Biochemist: The binder covers a helix and a proline-rich loop on our target, a ParB-like nuclease domain-containing protein from Actinomycetes.

Target: MTKDSDKGHDGNPVLWHGEPEEHDYPAAGRYLSLLTDDARAAAIVESLRLAPVTHHVAKDILRASGLPLLTRDNPHVASDLAKIADGRPLSPVLLVRGDLDAGVAAQIADGYHRVCASYLTDENTDIPVKLVAPIGPGPSRSLEP

Starting minibinder: NNLNLSLAEYLEAFTTAARLLERLIERRRKAREAGDYKKYYKTRKILEFVKEYAREVIEEAERRGDYERAEKLRRIIARA

Folding the sequences together gives this model.
Amino acid sequence: MTKDSDKGHDGNPVLWHGEPEEHDYPAAGRYLSLLTDDARAAAIVESLRLAPVTHHVAKDILRASGLPLLTRDNPHVASDLAKIADGRPLSPVLLVRGDLDAGVAAQIADGYHRVCASYLTDENTDIPVKLVAPIGPGPSRSLEP
Amino acid sequence: NNLNLSLAEYLEAFTTAARLLERLIERRRKAREAGDYKKYYKTRKILEFVKEYAREVIEEAERRGDYERAEKLRRIIARA
């Protein structure tokens, strides 16, 4: 009984691992530490480890994140495109949910280039993700009474 | 910091807090038994943050009258 959710996605142009690779989690932690303190970043990473894999299409992930579409001029996107062309699997993407009411974009904690490469292949590529809410309370100036 | 959450967000926050507390308490116990001081202190730091978050979730549970979930988190925190 495998968690390889991509085996059942007929027409998915990208092959995916069933779970993120272990090194993806420290990478997400390093990114999140630019946005919040180390303890909160580590807690979010632990929640990502526990989260189930779900799916979102590449175009929606980019729109929710507000990040630009990087093209093959980016060497990491080019590398991911080569993996896709070779049939080598990509790791699921690690996401932190945004906040519509507060105007906070979703964070691609790990996998931005993989999202771009997937989009360039097909904007509707169904991407396996781990998506968690941010863990508060953070050092939030916007909530100071 | 007050959490002003929809019902779905509240239930997700409760589940996240409870699961993280249990996992980190167990990780801390194993690190101590193994004499792995680096892992022990790293885990303690994360656990302190998650305990504070869980207290905010308890406040939200009480605002909603969900005293059963509030008490469950309190019992877990008491072991942290």

Structural biologist: Two binder helices lie across that surface. All structures here are computed, and changes in binding come from a model's assessment of each interface, not from measurement.

Biochemist: Round one swaps R23K in the binder's first helix. What does Arg23 touch?

Structural biologist: It forms a salt bridge with target Glu46 and rests on Leu50, near the like-charged Arg49. Predicted binding is essentially unchanged. Lysine keeps the bridge and the packing, and the parent stays.

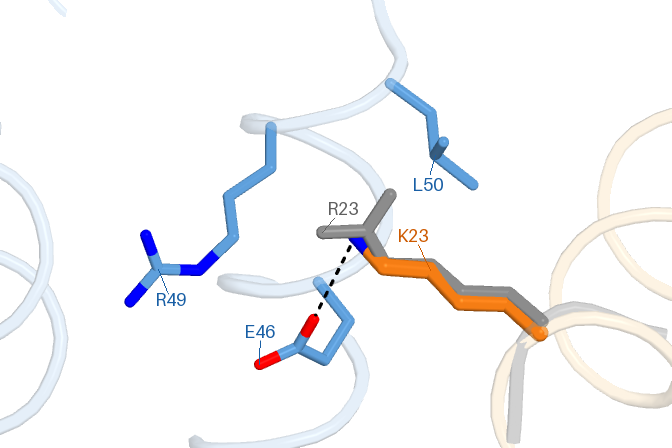
R23K beside target Glu46, Arg49 and Leu50, with the old side chain gray, the new orange and the target blue. Each close-up shows one of several predicted models, with close polar atoms joined by dashes; some don't hold up in repeat predictions, and the text doesn't count them.

Biochemist: And R23K/R27F, where binder Arg27 also pairs with target Glu46?

Structural biologist: A predicted loss. Phe27 finds no stable contact, and Lys23 leaves target Leu50. Since R23K alone is neutral, losing Arg27's salt bridge is the likely cause.

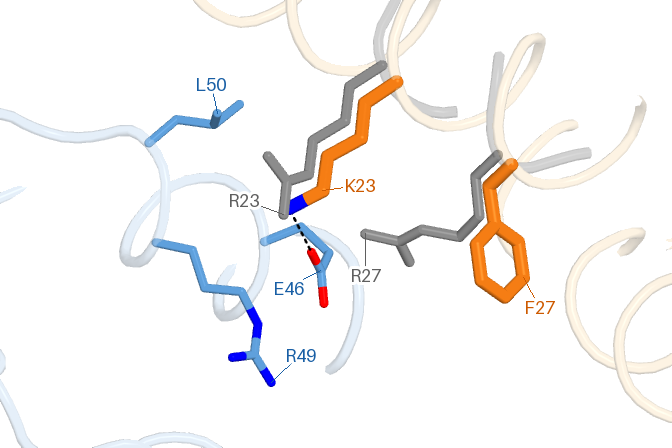
R23K/R27F near target Glu46, Arg49 and Leu50.

Biochemist: T16V/R23Y changes Arg23 again, plus binder Thr16, which lies against target Ile135.

Structural biologist: That is expected to help, and becomes the parent. Val16 still meets Ile135, while Tyr23 hydrogen-bonds to target Glu46 and packs against it and Leu50. Removing a positive charge near Arg49 may contribute, but the swaps share the credit.

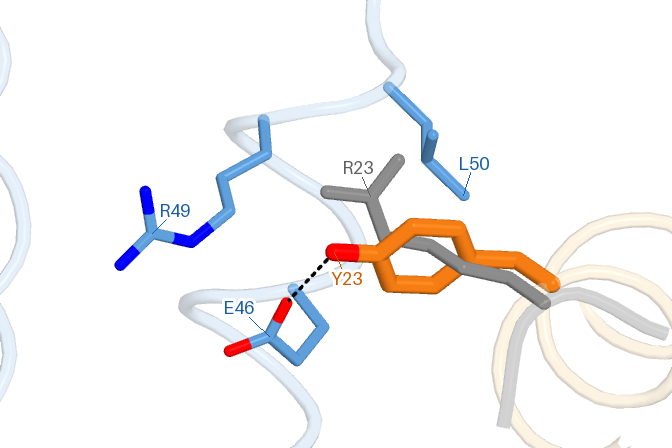
R23Y with target Glu46, Arg49 and Leu50.

Biochemist: What about L20V? Binder Leu20 sits against target Glu46 and Ser47.

Structural biologist: Predicted binding is much weaker. Valine touches both, but binder Tyr23 loses its hold on Glu46. The shorter, branched side chain probably changes how the helix seats.

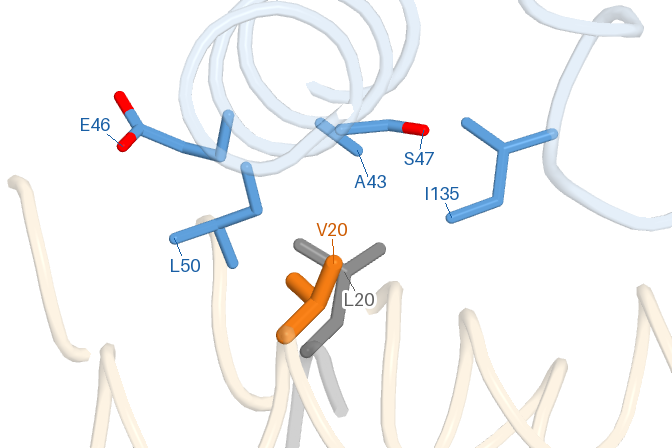
L20V among target Ala43, Glu46, Ser47, Leu50 and Ile135.

Biochemist: L20V/F49A adds a swap in the second helix, where binder Phe49 covers target Ala39, Arg40, Ala43, Ile135 and Gly136.

Structural biologist: It comes out far behind in the prediction, with no reliable placement. Alanine would leave that patch bare, though L20V is already costly alone.

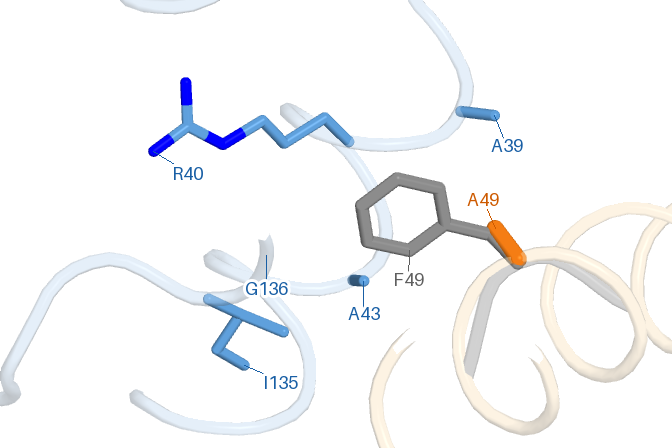
F49A overlaid on the parent's pose, with target Ala39, Arg40, Ala43, Ile135 and Gly136.

Biochemist: F49D/V50D replaces that ring and binder Val50, which only grazes target Ala43.

Structural biologist: A large predicted loss, and the binder's position becomes uncertain. Shedding water from carboxylates against a mostly nonpolar surface is probably too expensive.

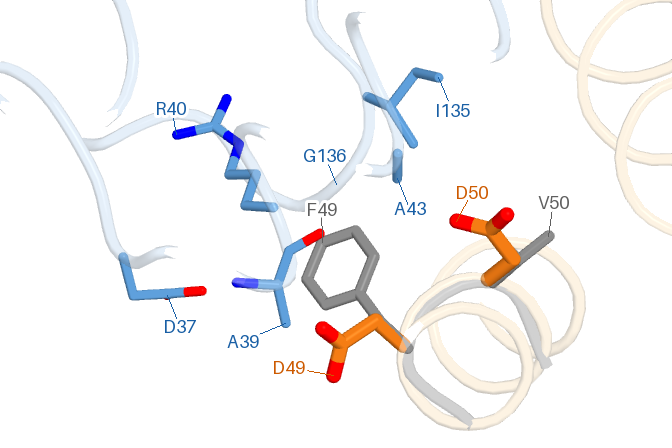
F49D/V50D on the parent's pose, near target Asp37, Ala39, Arg40, Ala43, Ile135 and Gly136.

Biochemist: In E12Y/Y53W, binder Glu12 starts out paired with target Arg97, and Tyr53 lies on Ile135 and Gly136.

Structural biologist: The pair comes out ahead in the prediction and is kept. Tyr12 packs against target Ala133 and hydrogen-bonds to its backbone, while Trp53 keeps the old partners. Binder Arg19 gains a hydrogen bond to target Leu50's backbone, and binder Glu56 a salt bridge to Arg141. The rings may fit the loop better, though neither is tested alone.

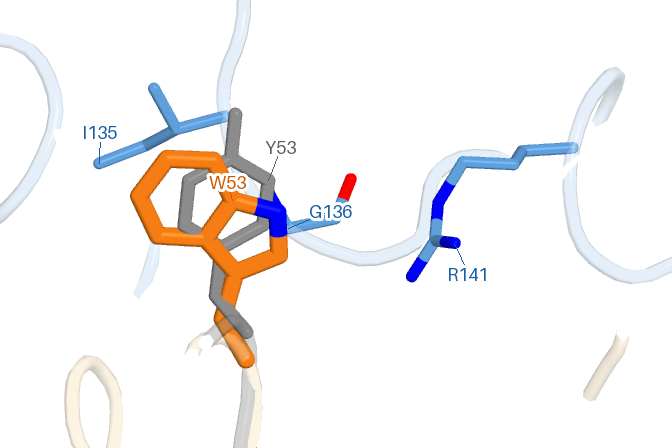
Y53W beside target Ile135, Gly136 and Arg141.

Biochemist: How does R27Y/V50L fare? Arg27 bridges to target Glu46, near Arg49, and Val50 still brushes Ala43.

Structural biologist: It is expected to hurt badly, and no dependable pose emerges. The missing salt bridge could explain it, as could crowding by leucine.

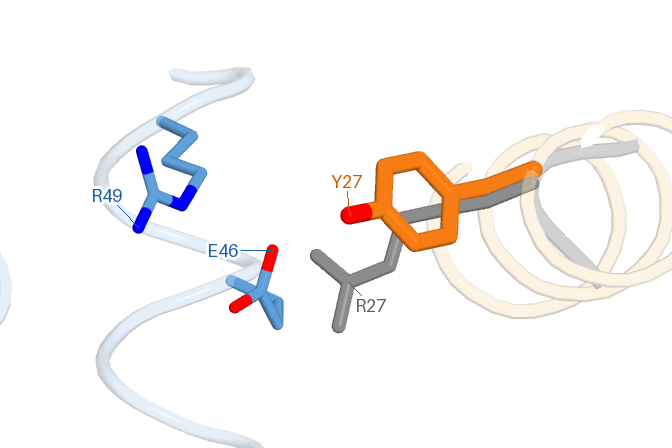
R27Y superimposed on the parent's pose, with target Glu46 and Arg49.

Biochemist: L3R/Y23L changes a binder loop residue with no lasting contact, and the tyrosine lying on target Glu46 and Leu50.

Structural biologist: Predicted binding is weaker. Arg3 stays free, and Leu23 reaches only Leu50. Binder Arg19 and Leu20 now pack there too, but Glu56 loses its bridge to target Arg141. Leucine may cover too little of the helix.

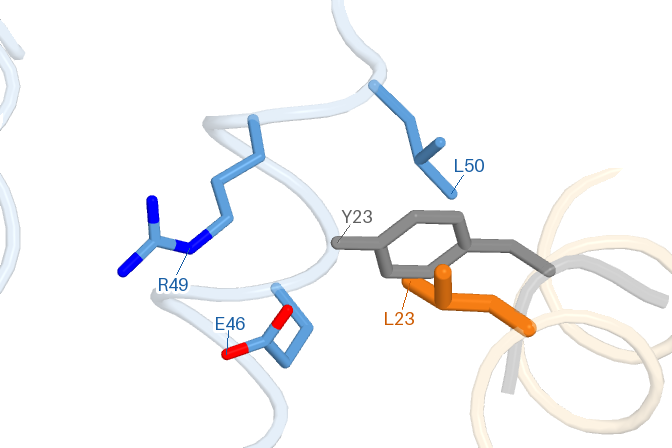
Y23L near target Glu46, Arg49 and Leu50.

Biochemist: And Y23W/R27Y, replacing both of those binder residues that meet target Glu46?

Structural biologist: A heavy predicted loss, without a trustworthy pose. Arg27's charge is gone again, so tryptophan's bulk cannot be singled out.

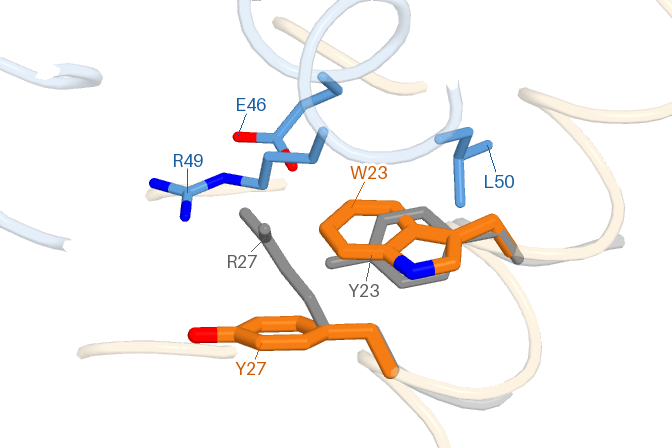
Y23W/R27Y laid onto the parent's pose, by target Glu46, Arg49 and Leu50.

Biochemist: With R19F/L24M, binder Arg19 is bonded to target Leu50's backbone, and Leu24 just skims Glu46.

Structural biologist: This falls far behind in the prediction. Met24 packs against Glu46 and binder Phe49 picks up target Ile135, but Phe19 hardly reaches Leu50. Its ring cannot donate arginine's hydrogen bond, which may be the problem.

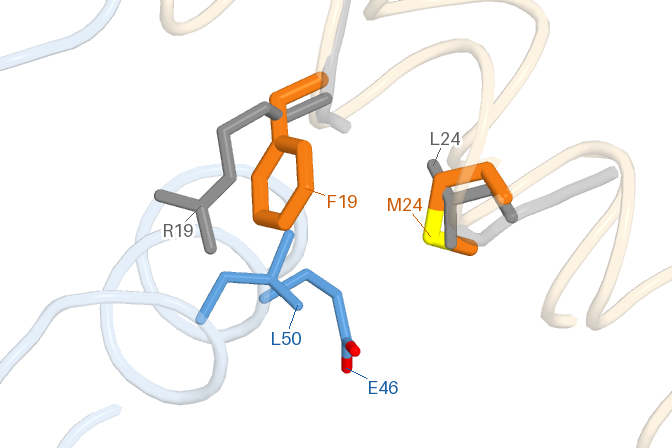
R19F/L24M with target Glu46 and Leu50.

Biochemist: What about E9Y, early in the first helix, where binder Glu9 has no steady partner?

Structural biologist: A predicted gain, giving a new parent. Tyr9 hydrogen-bonds to target Pro134's backbone and packs against Ser142 and Leu143, probably extending the interface usefully. Binder Leu20 gains target Leu50 and binder Glu52 gains Pro137, although Tyr23 leaves Glu46 and Glu56 leaves Arg141.

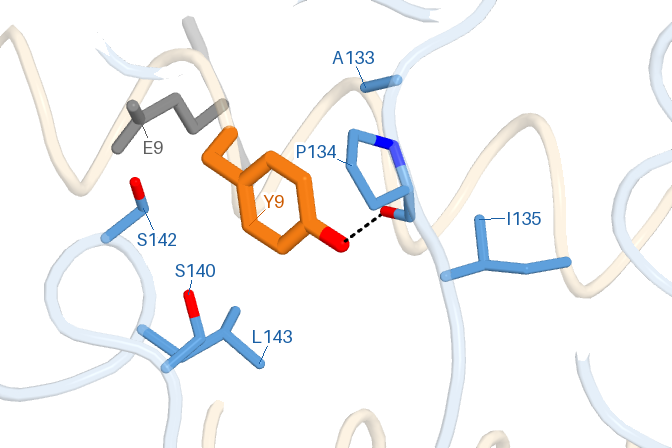
E9Y among target Ala133, Pro134, Ile135, Ser140, Ser142 and Leu143.

Biochemist: N1Q/L3Q/N4F/L11E alters the binder's N-terminal region. Of these, only Leu3 now touches the target, at Pro145.

Structural biologist: Predicted binding is stronger, and the set carries forward. Gln3 hydrogen-bonds to target Gly136's backbone, while the others stay off the interface. That bond is a plausible reason, but no variant isolates it.

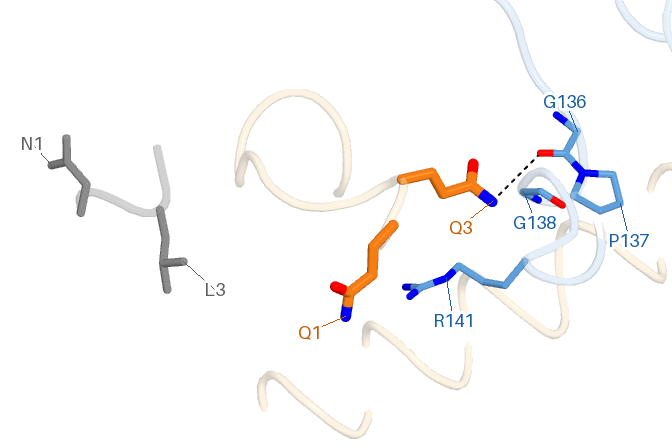
L3Q and N1Q, with the old binder laid onto the new pose, near target Gly136, Pro137, Gly138 and Arg141.

Biochemist: W53M? Binder Trp53 now spans target Ile135, Gly136 and Pro137, and bonds to Gly136's backbone.

Structural biologist: That is expected to hurt greatly. Methionine keeps Ile135 and Gly136 but loses Pro137 and the hydrogen bond. Binder Gln3, Glu52 and Glu56 lose loop contacts too, suggesting the indole holds this region together.

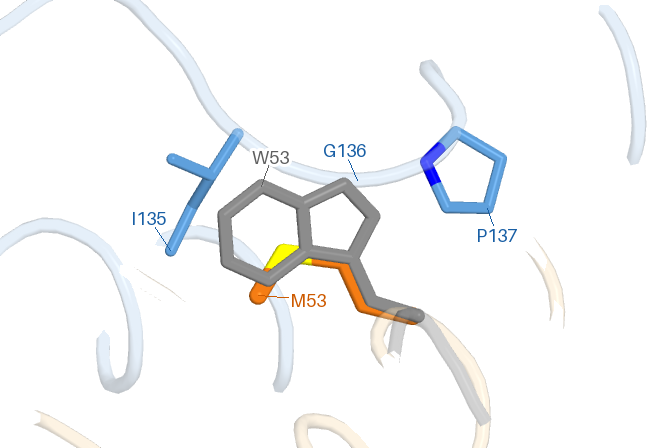
W53M against target Ile135, Gly136 and Pro137.

Biochemist: In Y9F/R19Y/R27H/W53N, the old binder residues bond to target Pro134, Leu50, Glu46 and Gly136, respectively.

Structural biologist: Predicted binding is far weaker, with no convincing arrangement. Phenylalanine lacks the hydroxyl, tyrosine and histidine give up arginine's reach and dependable charge, and asparagine offers little surface. Any could contribute.

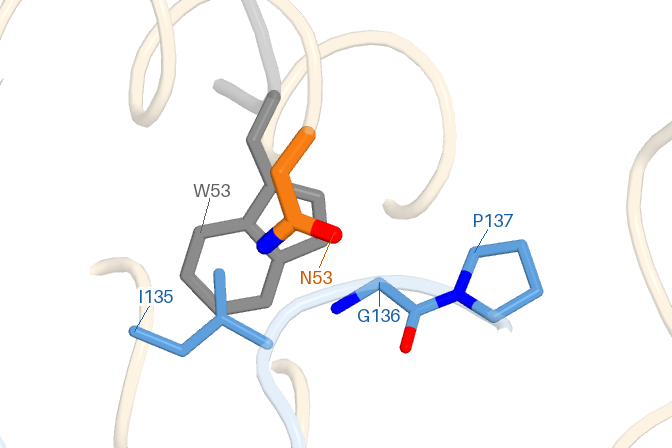
W53N overlaid on the parent's pose, beside target Ile135, Gly136 and Pro137.

Biochemist: And Y12V/F49V? Tyr12 holds target Ala133, while Phe49 covers Ala39, Arg40, Ala43, Gly136 and Pro137.

Structural biologist: A large predicted loss. Val12 loses contact, Val49 retains only Ala39 and Arg40, and binder Gln3 and Tyr9 lose their hydrogen bonds. The valines seem too short to reach the loop.

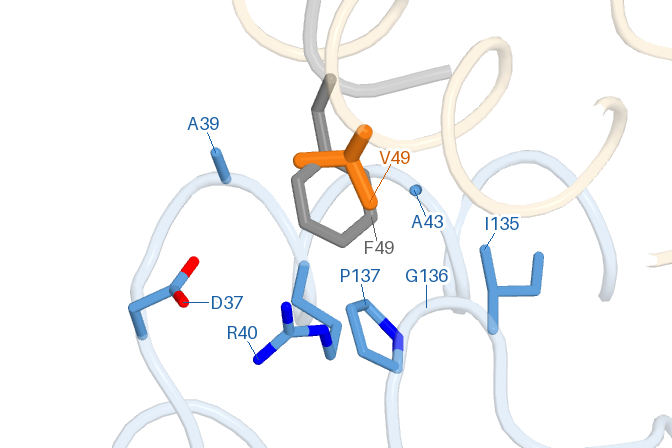
F49V near target Asp37, Ala39, Arg40, Ala43, Ile135, Gly136 and Pro137.

Biochemist: Which design is best overall?

Structural biologist: The parent from round thirteen, carrying N1Q/L3Q/N4F/E9Y/L11E/E12Y/T16V/R23Y/Y53W. Its predicted binding is far stronger than the start's, and its interface is confidently modelled.

Its sequence: QNQFLSLAYYEYAFTVAARLLEYLIERRRKAREAGDYKKYYKTRKILEFVKEWAREVIEEAERRGDYERAEKLRRIIARA

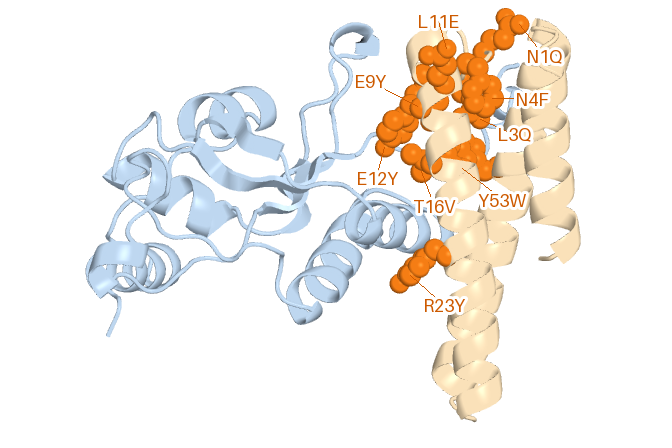
The final complex, with the target pale blue, the binder pale orange and changed side chains as orange spheres.

Biochemist: So what does this target want?

Structural biologist: Along its loop, the predictions favor side chains that hydrogen-bond to backbone, especially aromatics: binder Tyr9 at target Pro134, Tyr12 at Ala133, and Trp53 and Gln3 at Gly136. Binder Glu52 and Glu56 lie against Pro137, and Phe49's broad nonpolar ring spans loop and helix.

On the target helix, they favor binder Leu20, Tyr23 and Ile46 for packing, Arg19 for Leu50's backbone, and Arg27's positive charge for Glu46. They argue against shortening binder Leu20 or replacing Trp53 with methionine. From combined swaps, and so less certainly, they also warn against replacing Arg19 or Arg27, shrinking Tyr12 or Phe49, and putting acids at binder positions 49 and 50.